User: The target is a DUF1492 domain-containing protein from Cyanophyceae, possibly just one domain of it.

Target sequence: MSLTECQLELKKLLLMELTMTNTTITNQNPELTKIHINQLLDQLIVDYQNTKSDRKAISAEFSISEAEFTVLEEIELLTTDIRGYANQIKVIGYLENVQEKIRILQKMRVFDIPIIAQLYFHTPGKYENFKSYLRMLDYLRLLILEYLNLSQAIS

Starting minibinder: SSPHSPAVRAERRRLYAEFDALLAEFRRTRGTAPRRALTDKLMTMNEIADEILATAGDDEEVQRRVARYYKLGISLVRAL

Here is the predicted structure of the unmutated complex.
């Protein structure tokens, strides 16, 4: 890896660790993990609304002309999938095709998306509500993975 | 200012020493310290590496050393 790639990878890993240590500790019980998923989902719905000002500023000030999707389009895709899975667990209590969903979620790291990483790490002091949403969305992904793995281990 | 000035080099030496001291403390305590305390140490080490890099300019030797610090940090976070 190049110097810049190493720097970015370390920042991604540390951000994930800080997010995990600053939120509710995960349990060995899938029912408690499900409660945490439900709580975080409800909070994220509110938090996304609170990012409206940041999203307008990003749309006006931040673009990469050669990117296939804007940062806002990328987060809409991730939000649809991650919050969608969480909502299905909340309402129905399970996901179909659990092994496929695990593989999808393992690859769906929010900060592996280049335009999201560029916004997050190259705009210090800006868009803090939006950046908080990105961290919590990625944490919700990890909670869903934990729930699916625990649920399979018990059944 | 020049990345080779005596003042800048002295600051880098201080930062290297601080990084190495935190690394030694991390290794000594990793079996007993809480995960949050270990993560905080790695965060401080990352900030020091960034500060060193900010002084490097085109100095390839400094850049290579900072790259080793980042690679070490990656390995340590993954081992938490």
């Amino acid at each position: 890896m190049s110097l810049t790639e190493c720097q970015l990878e370390l920042k991604k890993l540390l951000l994930m660790e800080l997010t995990m240590t600053n939120t509710t500790i995960t349990n060995q019980n899938p029912e408690l993990t499900k409660i945490h998923i439900n709580q975080l989902l409800d909070q994220l719905i509110v938090d996304y609304q609170n990012t409206k000002s940041d999203r307008k500023a990003i749309s006006a000030e931040f673009s990469i002309s050669e990117a296939e999707f804007t940062v806002l389009e990328e987060i809409e895709l991730l939000t649809t999938d991650i919050r969608g899975y969480a909502n299905q667990i909340k309402v129905i209590g399970y996901l179909e095709n659990v092994q496929e969903k695990i593989r999808i979620l393992q690859k769906m790291r929010v900060f592996d998306i280049p335009i999201i990483a560029q916004l997050y790490f190259h705009t210090p002091g800006k868009y803090e509500n939006f950046k908080s949403y990105l961290r919590m969305l990625d944490y919700l992904r990890l909670l869903i993975l934990e729930y699916l793995n625990l649920s399979q281990a018990i059944s | 200012s020049s990345p080779h000035s005596p003042a800048v080099r002295a600051e880098r030496r201080r930062l290297y020493a601080e990084f190495d001291a935190l690394l030694a403390e991390f290794r000594r305590t990793r079996g007993t310290a809480p995960r949050r305390a270990l993560t905080d140490k790695l965060m401080t080490m990352n900030e020091i590496a960034d500060e060193i890099l900010a002084t490097a300019g085109d100095d390839e030797e400094v850049q290579r050393r900072v790259a080793r610090y980042y690679k070490l940090g990656i390995s340590l976070v993954r081992a938490l």

Advisor: All structures and binding outcomes here come from computed models of the complex, not from measurements.

User: What do the replacements T44Q and A67Y do together?

Advisor: Predicted binding is stronger, and this design becomes the running best. In the binder's third helix, Ala67 only grazes target Leu3, whereas Tyr67 lies against Ser2, Leu3 and Cys6 and hydrogen-bonds to the backbone of Met1. Binder Lys71 loses its contact with Cys6. Position 44, in the second helix, has no consistent partner as either residue. The ring's reach is a plausible explanation, though the two replacements are not separated.

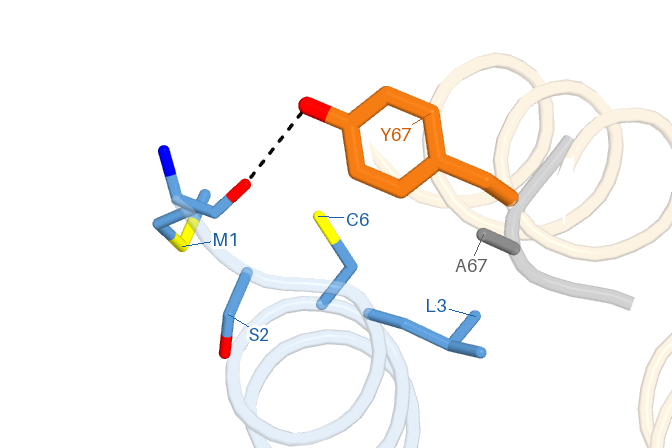
A67Y beside target Met1, Ser2, Leu3 and Cys6, with the old side chain gray, the new one orange and target residues blue. In every panel, a dashed line is a polar contact in that particular model; the description keeps to bonds found in a majority of the models.

User: How about T39F with I74L?

Advisor: This design scores far below the running best and has no reliable predicted placement. Beforehand, binder Thr39 touches target Glu17, and Ile74 nestles among Cys6, Glu9, Leu10 and Leu13. Phenylalanine adds bulk and leucine moves a branch, so either could spoil the fit.

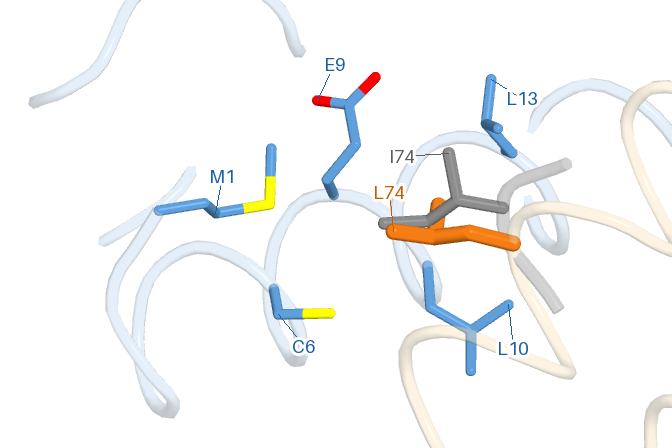
I74L near target Cys6, Glu9, Leu10 and Leu13.

User: And R35K with R36M?

Advisor: The pair gives a poorer predicted binder. In the second helix, Arg35 forms a salt bridge with target Glu17 and touches Thr21, while Arg36 hydrogen-bonds to Asn22. Lys35 merely rests against Asn22, and Met36 against Leu18. Binder Arg78 gains a contact with target Leu13, but the lost polar links probably matter more.

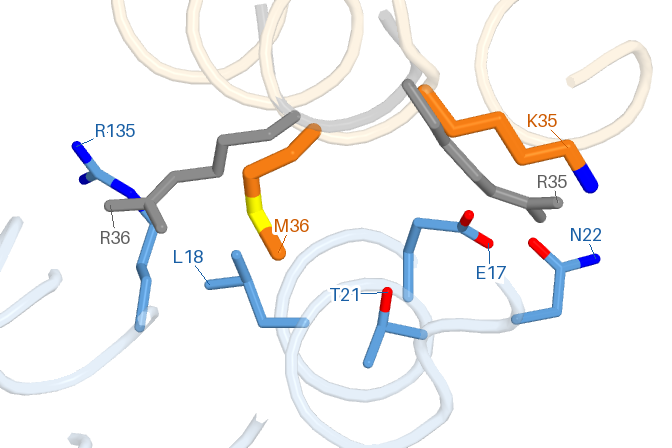
R35K and R36M near target Glu17, Leu18, Thr21 and Asn22, with the old binder laid onto the new pose.

User: What happens with D40N and Y70F?

Advisor: Predicted binding is weaker. Binder position 40 only brushes target Leu18 either way. In the third helix, Phe70 keeps the tyrosine's packing against target Leu3, Cys6 and Gln7, but lacks the hydroxyl that hydrogen-bonds to Gln7. That bond is the likelier cause, although D40N may contribute.

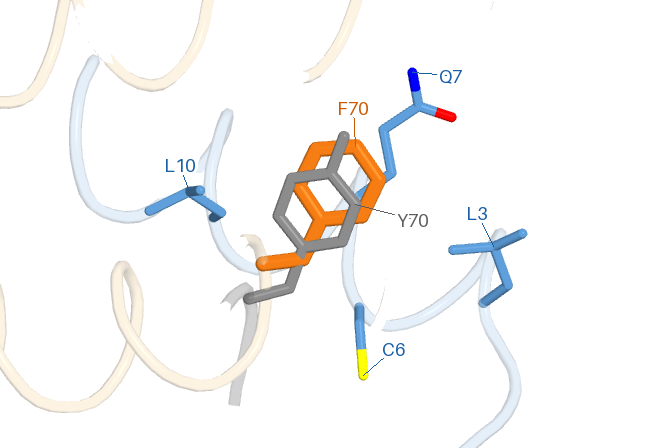
Y70F beside target Leu3, Cys6, Gln7 and Leu10.

User: What does V66F do?

Advisor: It scores far below the running best, and the model finds no convincing arrangement of the complex. Binder Val66, in the third helix, makes only marginal contact with target Leu3. There is little to lose, so the trouble may be a lack of room for the ring, at the interface or within the binder.

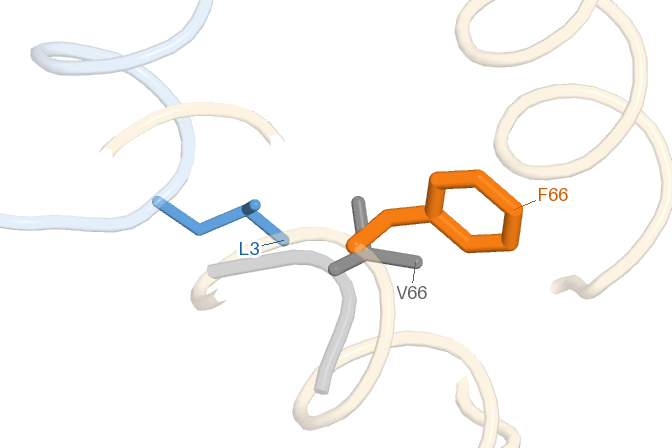
V66F next to target Leu3.

User: What about Y70N?

Advisor: Predicted binding is much weaker, with no dependable pose. Asparagine can form hydrogen bonds, but is probably too short to replace a ring that covers target Leu3, Cys6 and Gln7 while bonding to Gln7.

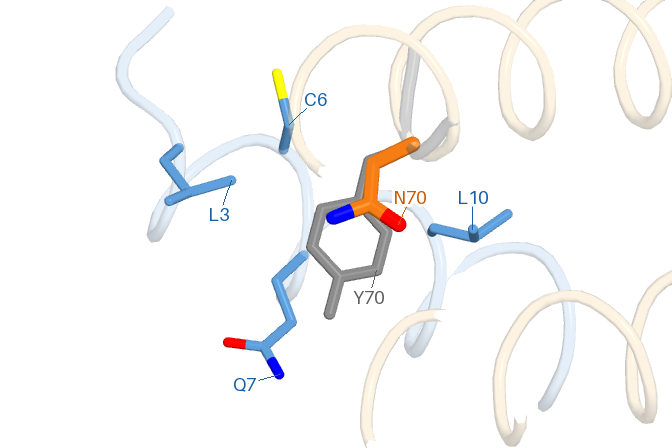
Y70N laid onto the earlier design's pose, near target Leu3, Cys6, Gln7 and Leu10.

User: And Y70E?

Advisor: This is also a far poorer predicted binder that cannot be placed with confidence. Glutamate is longer than asparagine, but would bring a charge against the nonpolar target residues Leu3 and Cys6. Together, the variants suggest that position 70 needs the ring and may benefit from its hydroxyl.

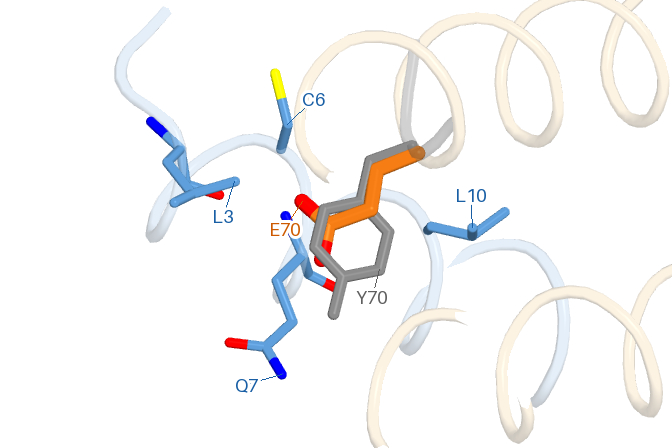
Y70E laid onto the earlier design's pose, near target Leu3, Cys6, Gln7 and Leu10.

User: How does D40Y fare?

Advisor: Predicted binding is much stronger, making this the running best. Where Asp40 just skims target Leu18, Tyr40 packs against Leu18, Arg135, Met136 and Tyr139. It also hydrogen-bonds to Asp138 and to the backbone of Arg135 and Tyr139. Nearby, binder Arg36 gains a salt bridge with target Asp138 and a hydrogen bond to the Glu17 backbone, though it approaches the similarly charged Arg141. The tyrosine appears to extend the interface onto another target helix.

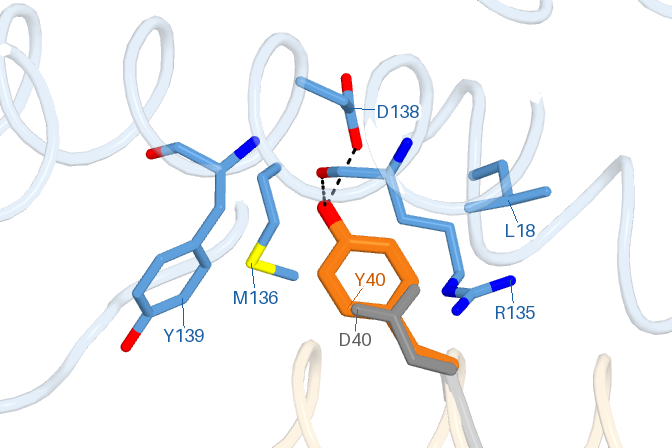
D40Y among target Leu18, Arg135, Met136, Asp138 and Tyr139, with the old binder laid onto the new pose.

User: What comes of Q44E with L53K?

Advisor: The design scores about level with the running best, so neither replacement is kept. Binder position 44 now rests against target Arg135, but glutamate forms no salt bridge there. Further along the second helix, Lys53 turns leucine's faint contacts with target Leu3 and Gln7 into packing and hydrogen-bonds to Gln7. Binder Val66 also settles against Leu3. These extra contacts bring no clear net gain.

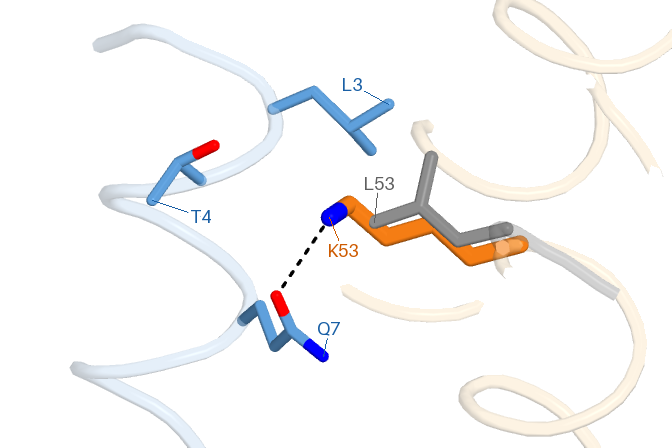
L53K near target Leu3, Thr4 and Gln7.

User: What is the effect of R36Y?

Advisor: It makes a much poorer predicted binder. Tyr36 retains contact with target Tyr139 and Leu142 and hydrogen-bonds to Tyr139. It gives up the arginine's salt bridge with Asp138, its bond to the Glu17 backbone and its packing on Leu18. Those losses could matter, as could the awkward fit of a rigid ring.

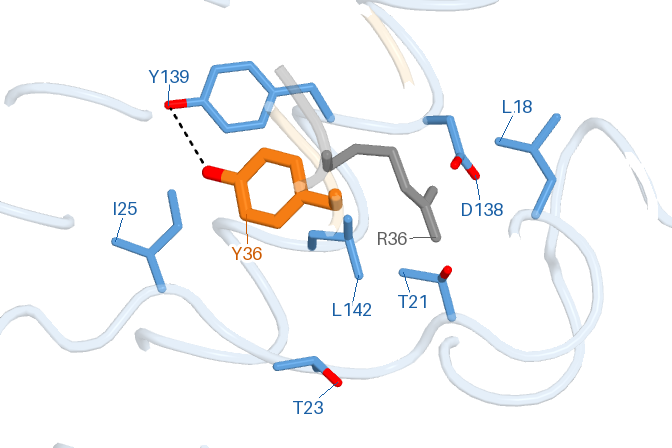
R36Y near target Leu18, Asp138, Tyr139 and Leu142.

User: And R36N?

Advisor: Predicted binding is essentially unchanged, and the running best keeps Arg36. Asn36 also lacks the salt bridge, yet it stays against target Tyr139 and Leu142 and hydrogen-bonds to Thr24. The bridge therefore looks dispensable, which points more toward size or shape as tyrosine's problem.

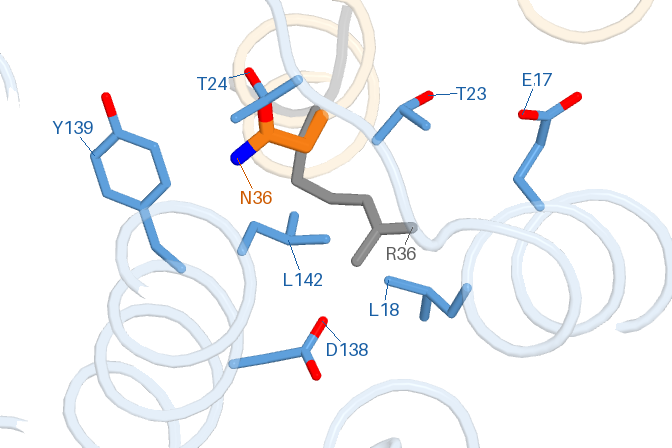
R36N near target Thr24, Asp138, Tyr139 and Leu142.

User: How do Y67Q and L80E perform?

Advisor: Together they score below the running best. Gln67 preserves the bond to the backbone of target Met1 and the contact with Leu3, but no longer covers Ser2 or Cys6. At the binder's tail, Leu80 leans on target Glu17, whereas Glu80 has no stable partner, perhaps because the charges repel. Binder Arg36 adds a bond to the target's Leu18 backbone, but lost packing at either replaced position could outweigh it.

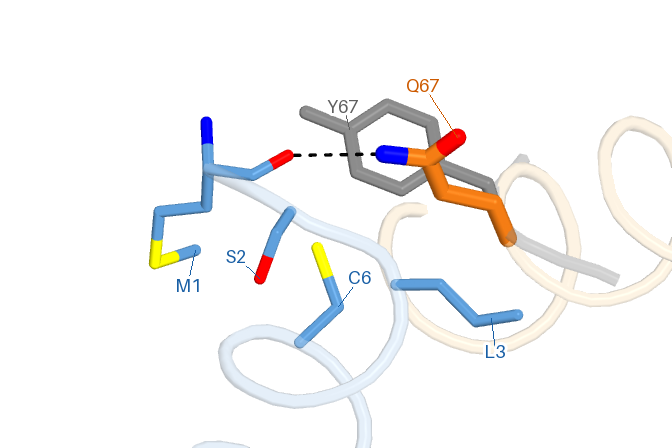
Y67Q beside target Met1, Ser2, Leu3 and Cys6.

User: What about E51M?

Advisor: The result is a better predicted binder, and it takes over as the running best. Both glutamate and methionine reach from the binder's second helix to Pro124 and Gly125 in a target loop, so the contacts alone do not explain the gain. An uncharged, greasy side chain may simply suit that surface better.

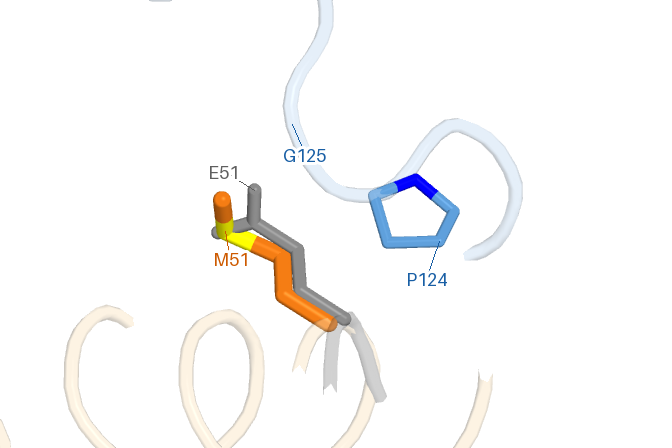
E51M against target Pro124 and Gly125.

User: What do Y40E and R78K do?

Advisor: Predicted binding is far weaker. Glu40 holds none of the tyrosine's contacts with target Leu18, Arg135, Asp138 and Tyr139, and binder Arg36 loses its links to Glu17, Leu18 and Asp138. In the third helix, Lys78 still touches target Leu13 but drops the arginine's salt bridge with Glu9. Given the effect of D40Y alone, losing Tyr40 probably matters most, though this pair cannot settle it.

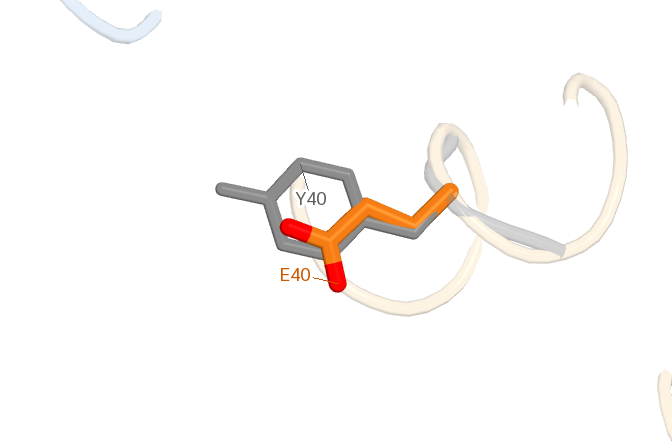
Close-up of Y40E, with the old binder laid onto the new pose.

User: How does N46K compare?

Advisor: It scores below the running best. Asn46, in the second helix, sits against target Leu10, Lys11 and Leu14 and hydrogen-bonds to Lys11. Lys46 also reaches Gln7 and Phe121, but loses that bond, and binder Asp50 loses its salt bridge with Lys11. Binder Arg36 switches its backbone partner from Glu17 to Thr21, while Thr39 and Val66 add packing. A long, positive side chain plausibly crowds or repels target Lys11.

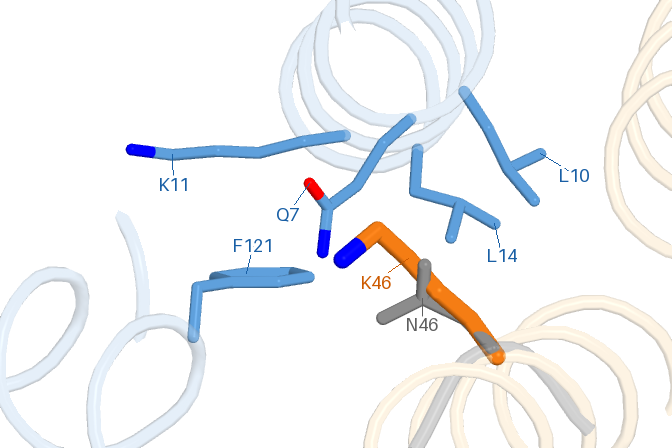
N46K among target Gln7, Leu10, Lys11, Leu14 and Phe121.

User: And N46A?

Advisor: Predicted binding stays about the same, so Asn46 remains. Ala46 touches only target Leu10, giving up Leu14 and the bond to Lys11 at no evident cost. This suggests that lysine's penalty comes from its charge or bulk rather than the missing hydrogen bond.

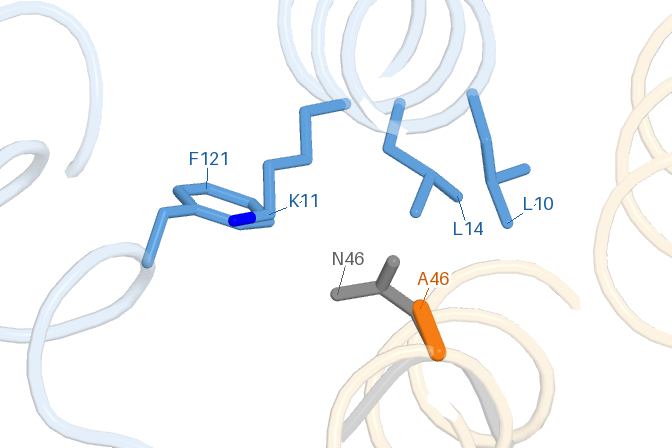
N46A near target Leu10, Lys11, Leu14 and Phe121.

User: Which design is best overall?

Advisor: The one carrying D40Y, T44Q, E51M and A67Y, which scores far above the start and has a confidently predicted interface.

Its sequence: SSPHSPAVRAERRRLYAEFDALLAEFRRTRGTAPRRALTYKLMQMNEIADMILATAGDDEEVQRRVYRYYKLGISLVRAL

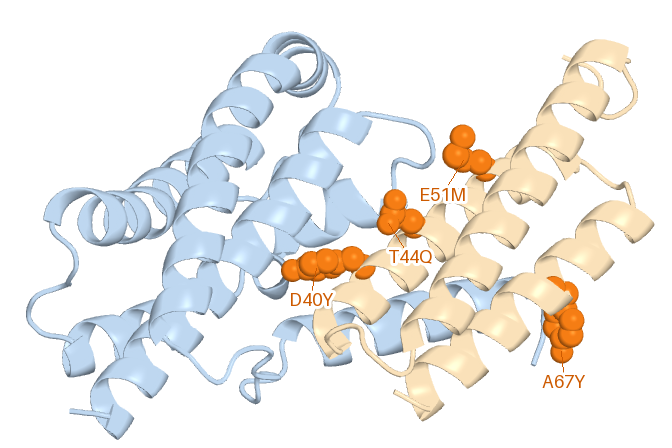
The whole final complex, with the target pale blue, the binder pale orange and side chains that differ from the start as orange spheres.

User: What does this target want from a binder?

Advisor: The predictions favor tyrosines that both pack and hydrogen-bond: binder Tyr40 between target Leu18 and the Arg135 to Tyr139 stretch, and Tyr70 over Leu3, Cys6 and Gln7. Tyr67 probably helps beside them, and methionine is preferred to glutamate at 51, facing target Pro124.

In the model, binder Met43, Ile74 and Val77 supply nonpolar packing along the target's leucines. Salt bridges join binder Arg35, Glu47, Asp50 and Arg78 to target Glu17, Lys131, Lys11 and Glu9, respectively. None of these binder residues is varied alone.

Position 36 accepts arginine or asparagine, and 46 accepts asparagine or alanine. The predictions argue against tyrosine at 36, phenylalanine at 66, lysine at 46, acidic residues at 40, and asparagine or glutamate at 70.